User: A methionine follows a proline and two glycines in a loop of TorD, a chaperone from Ferrimonas balearica. What does an antibody Fv need to recognise the surface around it?

Target: MDEQEIREEVALAERRATLYWWFASMLCRELDSDQLNTLCSESGRVLLDALAEEPSLAPGCQKLRRALAGVQVLATPQLELAADYATAFLGDHLGSAPPYASVYVEPGGMMFQHPHQQMVQWLQQWQLAVSFDGNEPADHFAIMLDLMGNLVLKGVDSPEAQSAQSALLAEMLPPMRRWVTQCQRQPGFYAALAELLLAFVSLDQTLIEGEFSLAQ

Starting Fv: VH: QVQLVQSGAEVKKPGSSVKVSCKASGYTFDDYFIHWVRQAPGQGLEWMGIISPFSGKKYYNQRFKGRVTITADESTSTAYMELSSLRSEDTAVYYCARDWGKGPHFDYWGQGTLVTVSS VL: DIVMTQTPLSLSVTPGQPASISCRSSQSLLYRSGKTYLHWYLQKPGQSPQLLIYMVSNRFSGVPDRFSGSGSGTDFTLKISRVEAEDVGVYYCMQATHYPFTFGQGTKLEIK

In silico complex, binder last:
């Protein structure tokens, strides 16, 4: 590859990693006022417009915009989003959808199962520290997305990191599809965010698989 | 309305097999786990195993090791339990039960299927 | 396997009077997530079991508020503040924190 092709590959990897980290930041806890203001600003509009240029992402972007507009007309928009997050992800009721891979693949839907153990091993292998106590499951989708962003950047010059991307997607996507389906029981901002996230990760998997097929 | 409708009562000879069905309706079948629980006449409840209809993953009670097979068919919304090498001690009412999917508990139960094992 | 021990095994109660059923597990039922998967079921005569209380103290939909659950660790209690005729049947506690899942022996509740 010439220097121009290398720069383009690095730029693409940086763009992919930035999106994985953006989704991780949006999912790891309820949005604070600064994040909400940024998302509702011109820069947020530009981001969603750019994502919507991809046809498979446009429906999720549209739903997210509608949810944001609906929240902004209420008296306390940030508190409304915090309530939506709690209802969607933190409750023990039938309609909640806790964002942990174990819940959607392990019989009984218990946390701290095989997907958690696999994530602990991967975080150790790639020498990544996650700020959580020993009781936080490592298979939280936000943590998996954060790992993926790191693997995307490392993959520019590491065949092992490239292979690890495919392995992480294979672990993440099946439970994420079930999680996103359950999120739709609680329509709102976080249900829209989950739909957009699944569309993004699914698109990225397809692009990675196409790249490997062409290389063979 | 959530319903779990099981197949009818069966009379079996020792050494044979039985396959009990559990047809689910009123909810999205592969969003929930299915358990099988049995109750011998005049006795308490005994958990047999669990299946995820979505992933196909299963756990069995070790008391039934090698004799029980639990399966699910997403296209028909039906779970199955097959018990082989039947003994007279296997005479019981067999229940399927739905698990909420966010920690194991049984919110809805089938009507039960009596399996009688006699020569 | 986790042994679940219910006491008493039989209750005879005058309508309108309270009832209390104890369930003790051979190991703690507290999971590392902070949840405790201890549940209570009622099996009315000739019927399938039905969920009453899930995760120690949460009443299932449609369960009257005269039913309440409490406890932690290894010791759990189901209370009925005023027993009614429709409450007759066998009450089971069940643990689902540890495989295999196990039930108590049952407590038969009868009306005097």
């Amino acid at each position: 590859m010439d220097e121009q092709e290398i720069r383009e590959e690095v730029a693409l990897a940086e763009r992919r990693a930035t999106l994985y980290w953006w989704f991780a930041s949006m999912l790891c806890r309820e949005l604070d006022s600064d994040q909400l203001n940024t998302l509702c600003s011109e820069s947020g509009r530009v981001l969603l417009d750019a994502l919507a240029e991809e046809p498979s992402l446009a429906p999720g972007c549209q739903k997210l915009r509608r949810a944001l507009a609906g929240v902004q007309v209420l008296a306390t928009p940030q508190l409304e989003l915090a309530a939506d997050y709690a209802t969607a992800f933190l409750g023990d009721h039938l309609g909640s959808a806790p964002p942990y891979a174990s819940v959607y693949v392990e019989p009984g839907g218990m946390m701290f199962q095989h997907p958690h153990q696999q994530m602990v091993q991967w975080l150790q292998q790639w020498q990544l520290a996650v700020s959580f106590d020993g009781n936080e499951p490592a298979d939280h989708f936000a943590i998996m997305l954060d790992l993926m962003g790191n693997l995307v950047l490392k993959g520019v010059d590491s065949p092992e990191a490239q292979s690890a991307q495919s392995a992480l997607l294979a672990e993440m996507l099946p439970p994420m599809r079930r999680w996103v389906t359950q999120c739709q029981r609680q329509p709102g901002f976080y249900a829209a965010l989950a739909e957009l996230l699944l569309a993004f990760v699914s698109l990225d998997q397809t692009l990675i698989e196409g790249e490997f097929s062409l290389a063979q | 309305q959530v319903q779990l409708v099981q197949s009818g009562a069966e009379v079996k000879k020792p050494g044979s097999s039985v396959k009990v069905s559990c047809k689910a309706s009123g909810y999205t079948f592969d969003d929930y786990f299915i358990h099988w629980v049995r109750q011998a006449p005049g006795q308490g409840l005994e958990w047999m195993g669990i299946i995820s209809p979505f992933s196909g993953k299963k756990y069995y009670n070790q008391r039934f090791k090698g004799r029980v097979t639990i399966t699910a068919d997403e296209s028909t919304s039906t779970a199955y339990m097959e018990l082989s090498s039947l003994r007279s001690e296997d005479t019981a009412v067999y229940y399927c039960a739905r698990d909420w999917g966010k920690g194991p508990h049984f919110d809805y139960w089938g009507q039960g299927t009596l399996v009688t094992v006699s020569s | 396997d986790i042994v679940m021990t219910q006491t008493p095994l039989s209750l005879s109660v005058t309508p309108g009077q309270p009832a209390s059923i104890s369930c003790r597990s051979s190991q703690s039922l507290l999971y590392r997530s902070g949840k405790t998967y201890l549940h209570w079921y009622l099996q009315k005569p000739g019927q399938s079991p039905q969920l009453l209380i899930y995760m120690v103290s949460n009443r299932f939909s449609g369960v009257p508020d005269r039913f309440s659950g409490s406890g932690s660790g290894t010791d759990f209690t189901l209370k009925i503040s005023r027993v009614e005729a429709e409450d007759v049947g066998v009450y089971y506690c069940m643990q689902a924190t540890h495989y295999p899942f196990t039930f108590g022996q049952g407590t038969k509740l009868e009306i005097k």

Expert: We can compare variants, though every structure and binding outcome here is computed, with nothing measured in an assay. Numbering runs sequentially along each chain, not by an antibody scheme. The starting Fv has no reliable placement on TorD.

User: Does VH p.Lys57Thr, in CDR-H2, cost us any binding?

Expert: Yes, predicted binding drops. Threonine shortens the side chain and removes its charge, but neither version docks convincingly, so contacts cannot explain the loss.

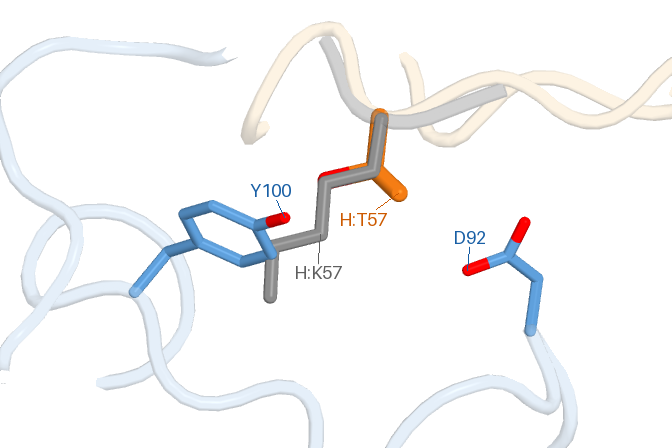
VH p.Lys57Thr near target Asp92 and Tyr100, with the old binder overlaid on the new pose, the old side chain gray, the new orange and target residues blue. In every panel, a dashed line is a polar contact in that particular model; the discussion ignores those that don't recur across predictions.

User: How would you classify VH p.Phe33Gly, in CDR-H1: enhancing, neutral or detrimental?

Expert: Detrimental, by prediction. Glycine removes an aromatic ring and loosens the backbone, though without a trustworthy pose either explanation is a guess.

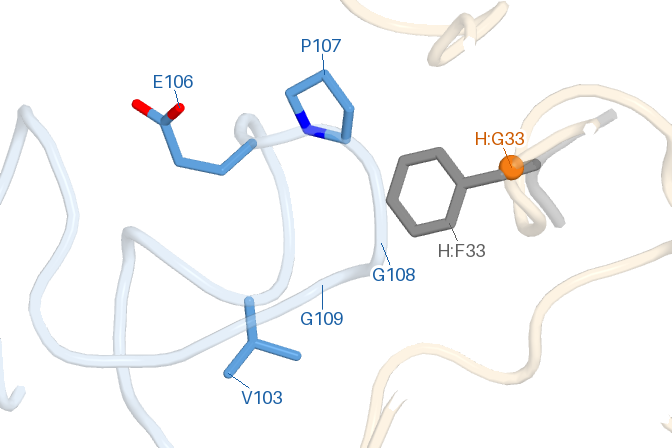
VH p.Phe33Gly beside target Glu106, Pro107, Gly108 and Gly109.

User: If VH p.Lys102Thr, in CDR-H3, were the only difference, would binding stay the same?

Expert: No, it is expected to decrease. A long, positive side chain becomes short and branched, and the placement is still too uncertain to say why that hurts. The start remains the best design so far.

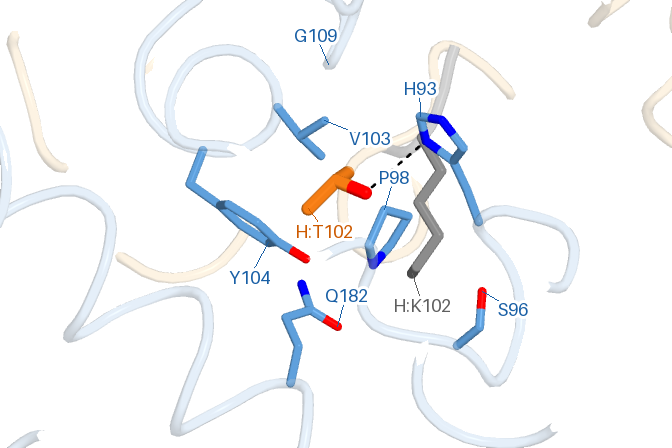
VH p.Lys102Thr among target Ser96, Pro98 and Val103.

User: Any binding penalty from VH p.Lys57Arg?

Expert: None; it's a predicted bonus, and the substitution carries forward. The Fv now takes a defined position, with VH Arg57 forming a salt bridge to target Glu106 and resting against Pro107. Lysine is positive too, so the advantage probably lies in arginine's reach and its flat guanidinium group, which pairs well with a carboxylate.

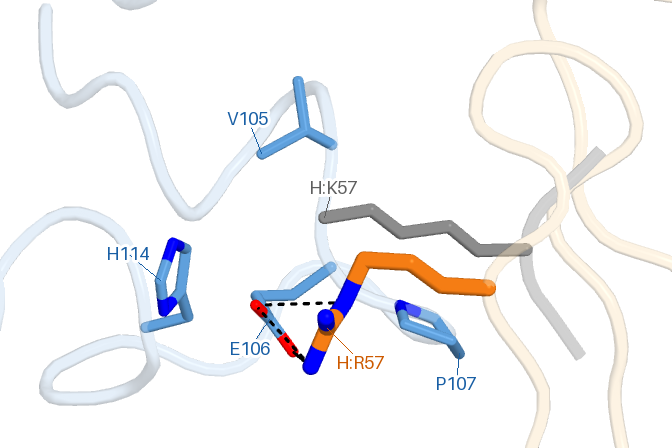
VH p.Lys57Arg beside target Glu106, Pro107 and His114.

User: Do we give up anything with VL p.Tyr31Val, in CDR-L1?

Expert: Yes, a great deal of predicted binding, so tyrosine stays. VL Tyr31 lies against target Met110, the methionine you mention, and hydrogen-bonds to Gln113 and the Met111 backbone. Valine is shorter and has no hydroxyl, which likely explains why the pose becomes unreliable.

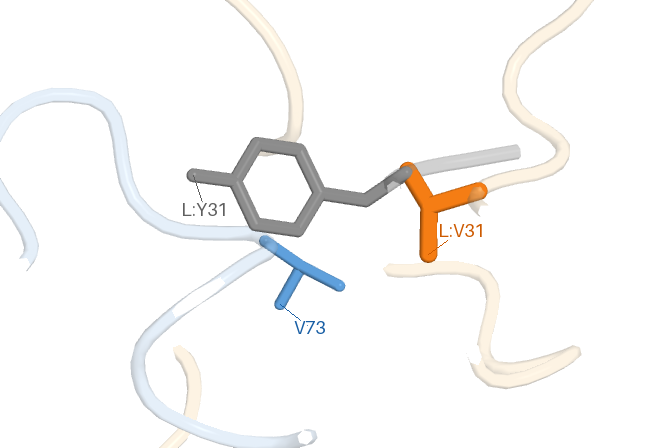
VL p.Tyr31Val near target Val73, with the old binder overlaid on the new pose.

User: Is VH p.Phe54Tyr together with VL p.Ser33Asp enhancing, neutral or detrimental?

Expert: Enhancing in the prediction, making this the best design so far. In CDR-H2, VH Phe54 contacts target Val105, Pro174 and Arg178. Tyrosine keeps the latter two and adds a hydrogen bond to the Pro174 backbone. VL residue 33 only grazes target Met111 and Phe112, as serine or aspartate. Elsewhere, VH Tyr32 loses its hydrogen bond to target Arg185, and VL Met55 its contact with target Asp92. The added hydroxyl is a plausible cause of the gain, but neither substitution is tested alone.

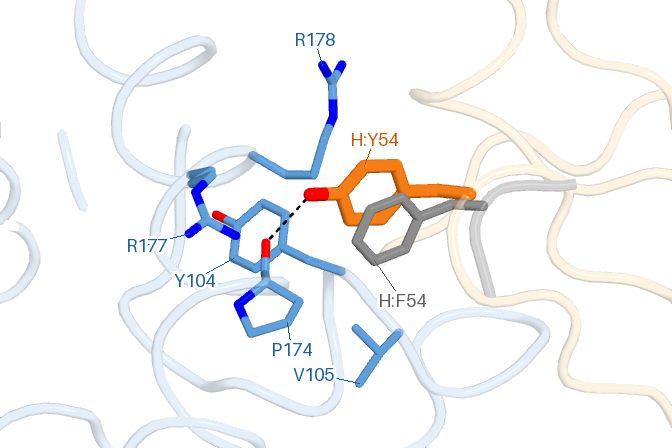
VH p.Phe54Tyr beside target Val105, Pro174 and Arg178.

User: With VH p.Gly101Ala and VH p.Lys102His as the only differences, would binding hold steady?

Expert: No, modelled binding falls sharply, and neither is kept. VH Gly101 brushes target Gly108, whereas alanine leans on Val103. VH Lys102 hydrogen-bonds to the backbone of target Leu94 and Ser96 and lies along Pro98 and Val103. Histidine engages only Ser96 and Pro98.

CDR-H2 contacts change too: VH Tyr54 loses its bond to target Pro174 and its packing against Arg178, and VH Ser55 stops packing against target Val105. New contacts from VH Tyr54 and Arg57 to that valine, and from VH Tyr32 to target Arg185, apparently fail to compensate. The pair may change how the Fv sits.

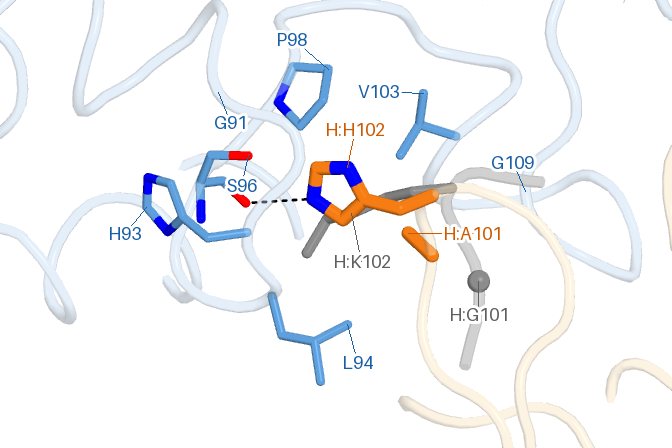
VH p.Gly101Ala and p.Lys102His among target Leu94, Ser96, Pro98 and Val103.

User: Any penalty from VH p.Ser52Lys with VL p.Asp33Ser?

Expert: Yes, a large predicted one, so the pair is dropped. VH Ser52 skims target Tyr104, Val105 and Pro107, and the new design has no dependable pose. Lysine may be too bulky there, although the return to serine at the lightly contacting VL position could contribute.

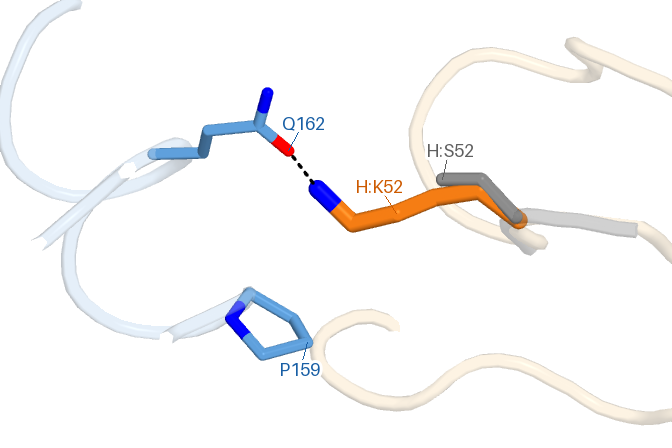
VH p.Ser52Lys near target Pro159 and Gln162, with the old binder overlaid on the new pose.

User: Does VH p.Pro104Ser with VL p.Asp33Ser cost us anything?

Expert: Yes, computed binding is far weaker, and the best design so far stands. VH Pro104 sits against target Met110, while the variant has no settled placement. Serine gives up both a nonpolar ring and a restraint on CDR-H3. Either could matter, but the VL change prevents a clean attribution.

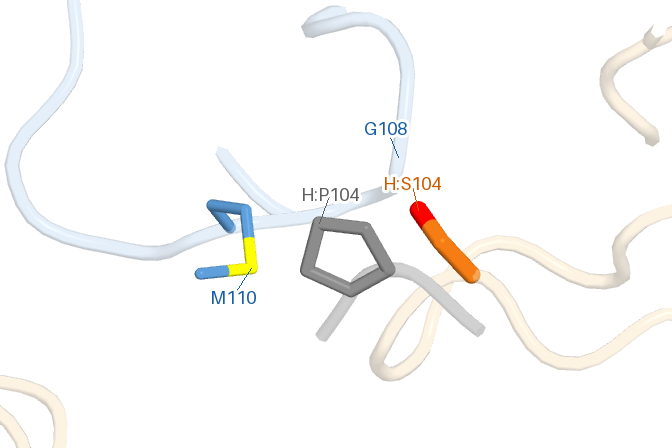
VH p.Pro104Ser beside target Gly108 and Met110.

User: How would you classify VH p.Gly101Ala with VL p.Asp33Ser?

Expert: Strongly detrimental to predicted affinity, so neither is retained. Glycine's light touch on target Gly108 gives way to an uncertain pose. Both designs containing VH Ala101 fare badly, suggesting that the loop needs glycine's small size or backbone freedom, though each includes a second substitution.

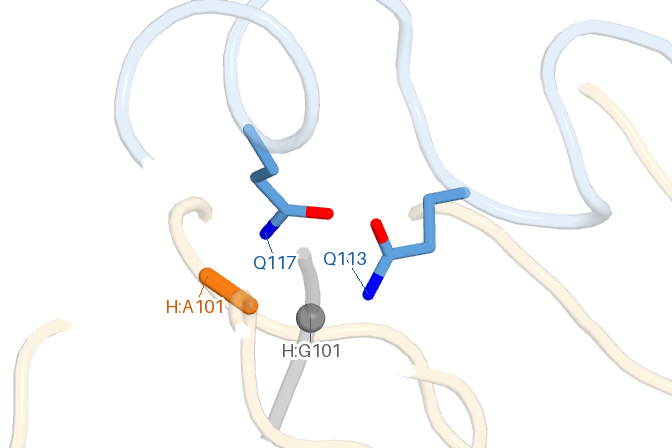
VH p.Gly101Ala near target Gln113 and Gln117, with the old binder overlaid on the new pose.

User: If only VH p.Arg57Gln and VL p.Asp33Ser differed from the best design so far, would binding be the same?

Expert: No, it is expected to drop steeply, and both are set aside. VH Arg57 pairs with target Glu106 and touches Pro107 and His114. Neutral glutamine cannot make that salt bridge, a likely reason the Fv no longer docks clearly. Again VL Ser33 may share the blame, although the earlier VH p.Lys57Arg design docks with that serine present.

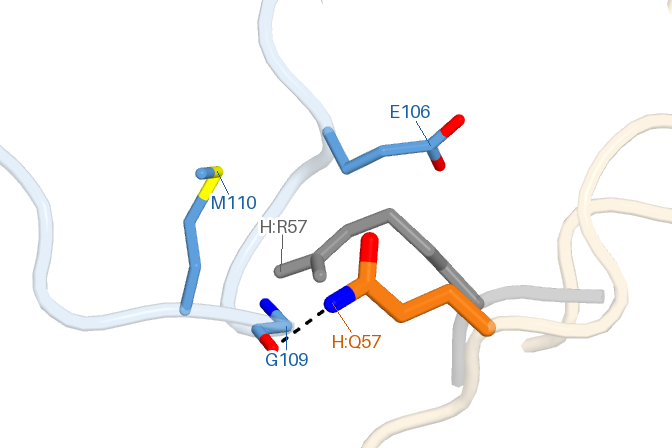
VH p.Arg57Gln near target Glu106, Gly109 and Met110, with the old binder overlaid on the new pose.

User: Any binding penalty from VH p.Lys102Arg with VL p.Met55Lys?

Expert: None; the prediction improves, and both carry forward. VH Arg102 still lies along target Pro98 and Val103. It loses lysine's bonds to Leu94 and Ser96, but its backbone hydrogen-bonds to that of target Gly108. In CDR-L2, VL Met55 has no consistent contact, whereas lysine forms a salt bridge with target Asp92. VH Tyr54 also picks up contact with target Val105. Placing a positive charge by the aspartate plausibly helps, but the credit belongs to the pair.

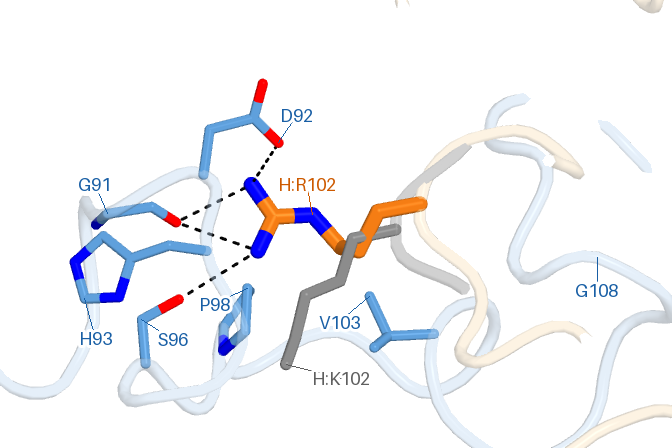
VH p.Lys102Arg among target Asp92, Pro98, Val103 and Gly108.

User: Is there a cost to VH p.Phe33Leu?

Expert: Yes, a heavy loss of predicted binding, so phenylalanine stays. Its ring covers target Glu106, Pro107, Gly108 and Gly109, and with leucine no credible pose emerges. Glycines leave the backbone exposed, and a flat ring probably fits that surface better than a branched side chain.

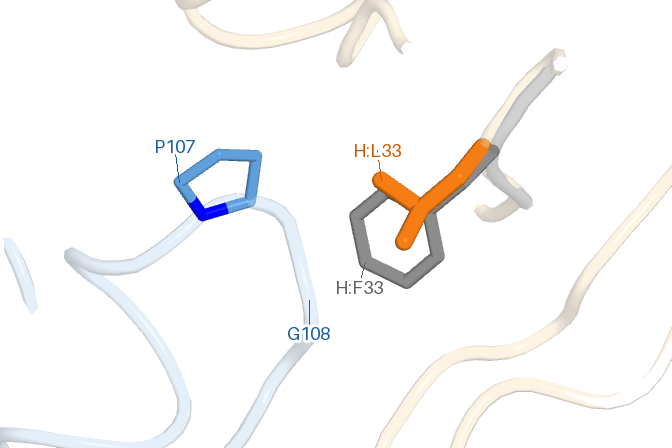
VH p.Phe33Leu near target Pro107 and Gly108, with the old binder overlaid on the new pose.

User: And VH p.Phe33Tyr: enhancing, neutral or detrimental?

Expert: Severely detrimental, as modelled, and it is not kept. The ring survives, yet its clear placement over target Glu106 to Gly109 does not. The hydroxyl may lack room or a bonding partner. With glycine and leucine also worse, this position seems to need phenylalanine's particular shape.

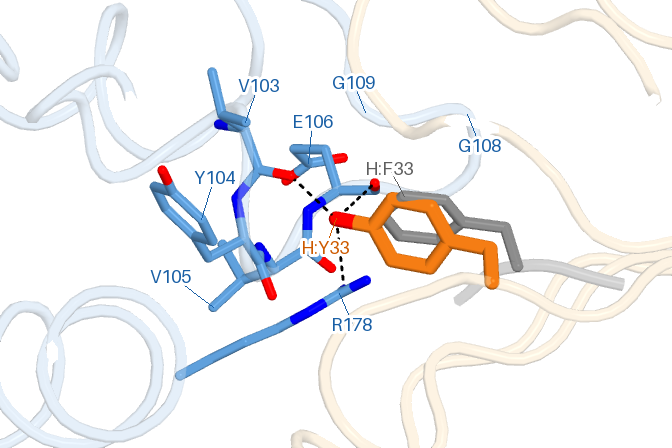
VH p.Phe33Tyr beside target Val103, Glu106, Gly108 and Gly109.

User: Which design ranks highest overall?

Expert: The one carrying VH p.Phe54Tyr, p.Lys57Arg and p.Lys102Arg with VL p.Ser33Asp and p.Met55Lys. Its predicted binding is far better than the start's, with moderate confidence in the interface.

Its sequence: VH: QVQLVQSGAEVKKPGSSVKVSCKASGYTFDDYFIHWVRQAPGQGLEWMGIISPYSGRKYYNQRFKGRVTITADESTSTAYMELSSLRSEDTAVYYCARDWGRGPHFDYWGQGTLVTVSS VL: DIVMTQTPLSLSVTPGQPASISCRSSQSLLYRDGKTYLHWYLQKPGQSPQLLIYKVSNRFSGVPDRFSGSGSGTDFTLKISRVEAEDVGVYYCMQATHYPFTFGQGTKLEIK

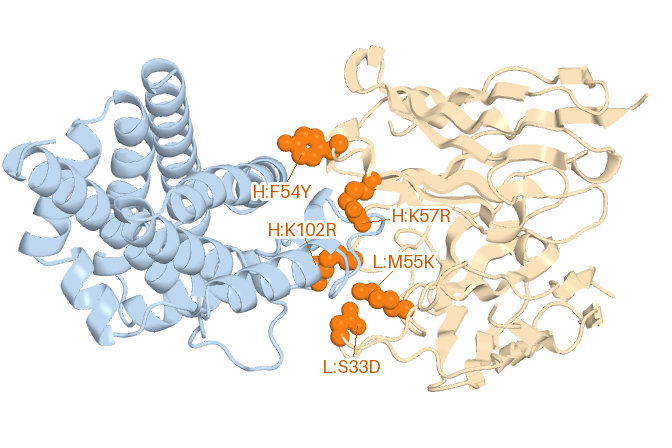
The whole final complex, with TorD pale blue, the Fv pale orange and side chains that differ from the start as orange spheres.

User: So what does this target want from a binder?

Expert: The predictions favor a close fit around the target loop from Glu106 to Gln113. That means phenylalanine at VH 33 over the proline and glycines, arginine at VH 57 against Glu106, and VL Tyr31 with VH Pro104 against Met110.

Around that core, on the evidence of paired substitutions, they favor tyrosine at VH 54 reaching the target's Pro174 backbone, a long basic side chain at VH 102 along target Pro98 and Val103, and lysine at VL 55 joining VL Lys35 at target Asp92. VH Asp31 adds a modelled salt bridge to target Arg178, untested by substitution.

They argue against glycine, leucine or tyrosine at VH 33, valine at VL 31, and shorter, neutral side chains at VH 57 or 102. Less certainly, they also disfavor extra bulk at VH Ser52 or Gly101 and the loss of VH Pro104.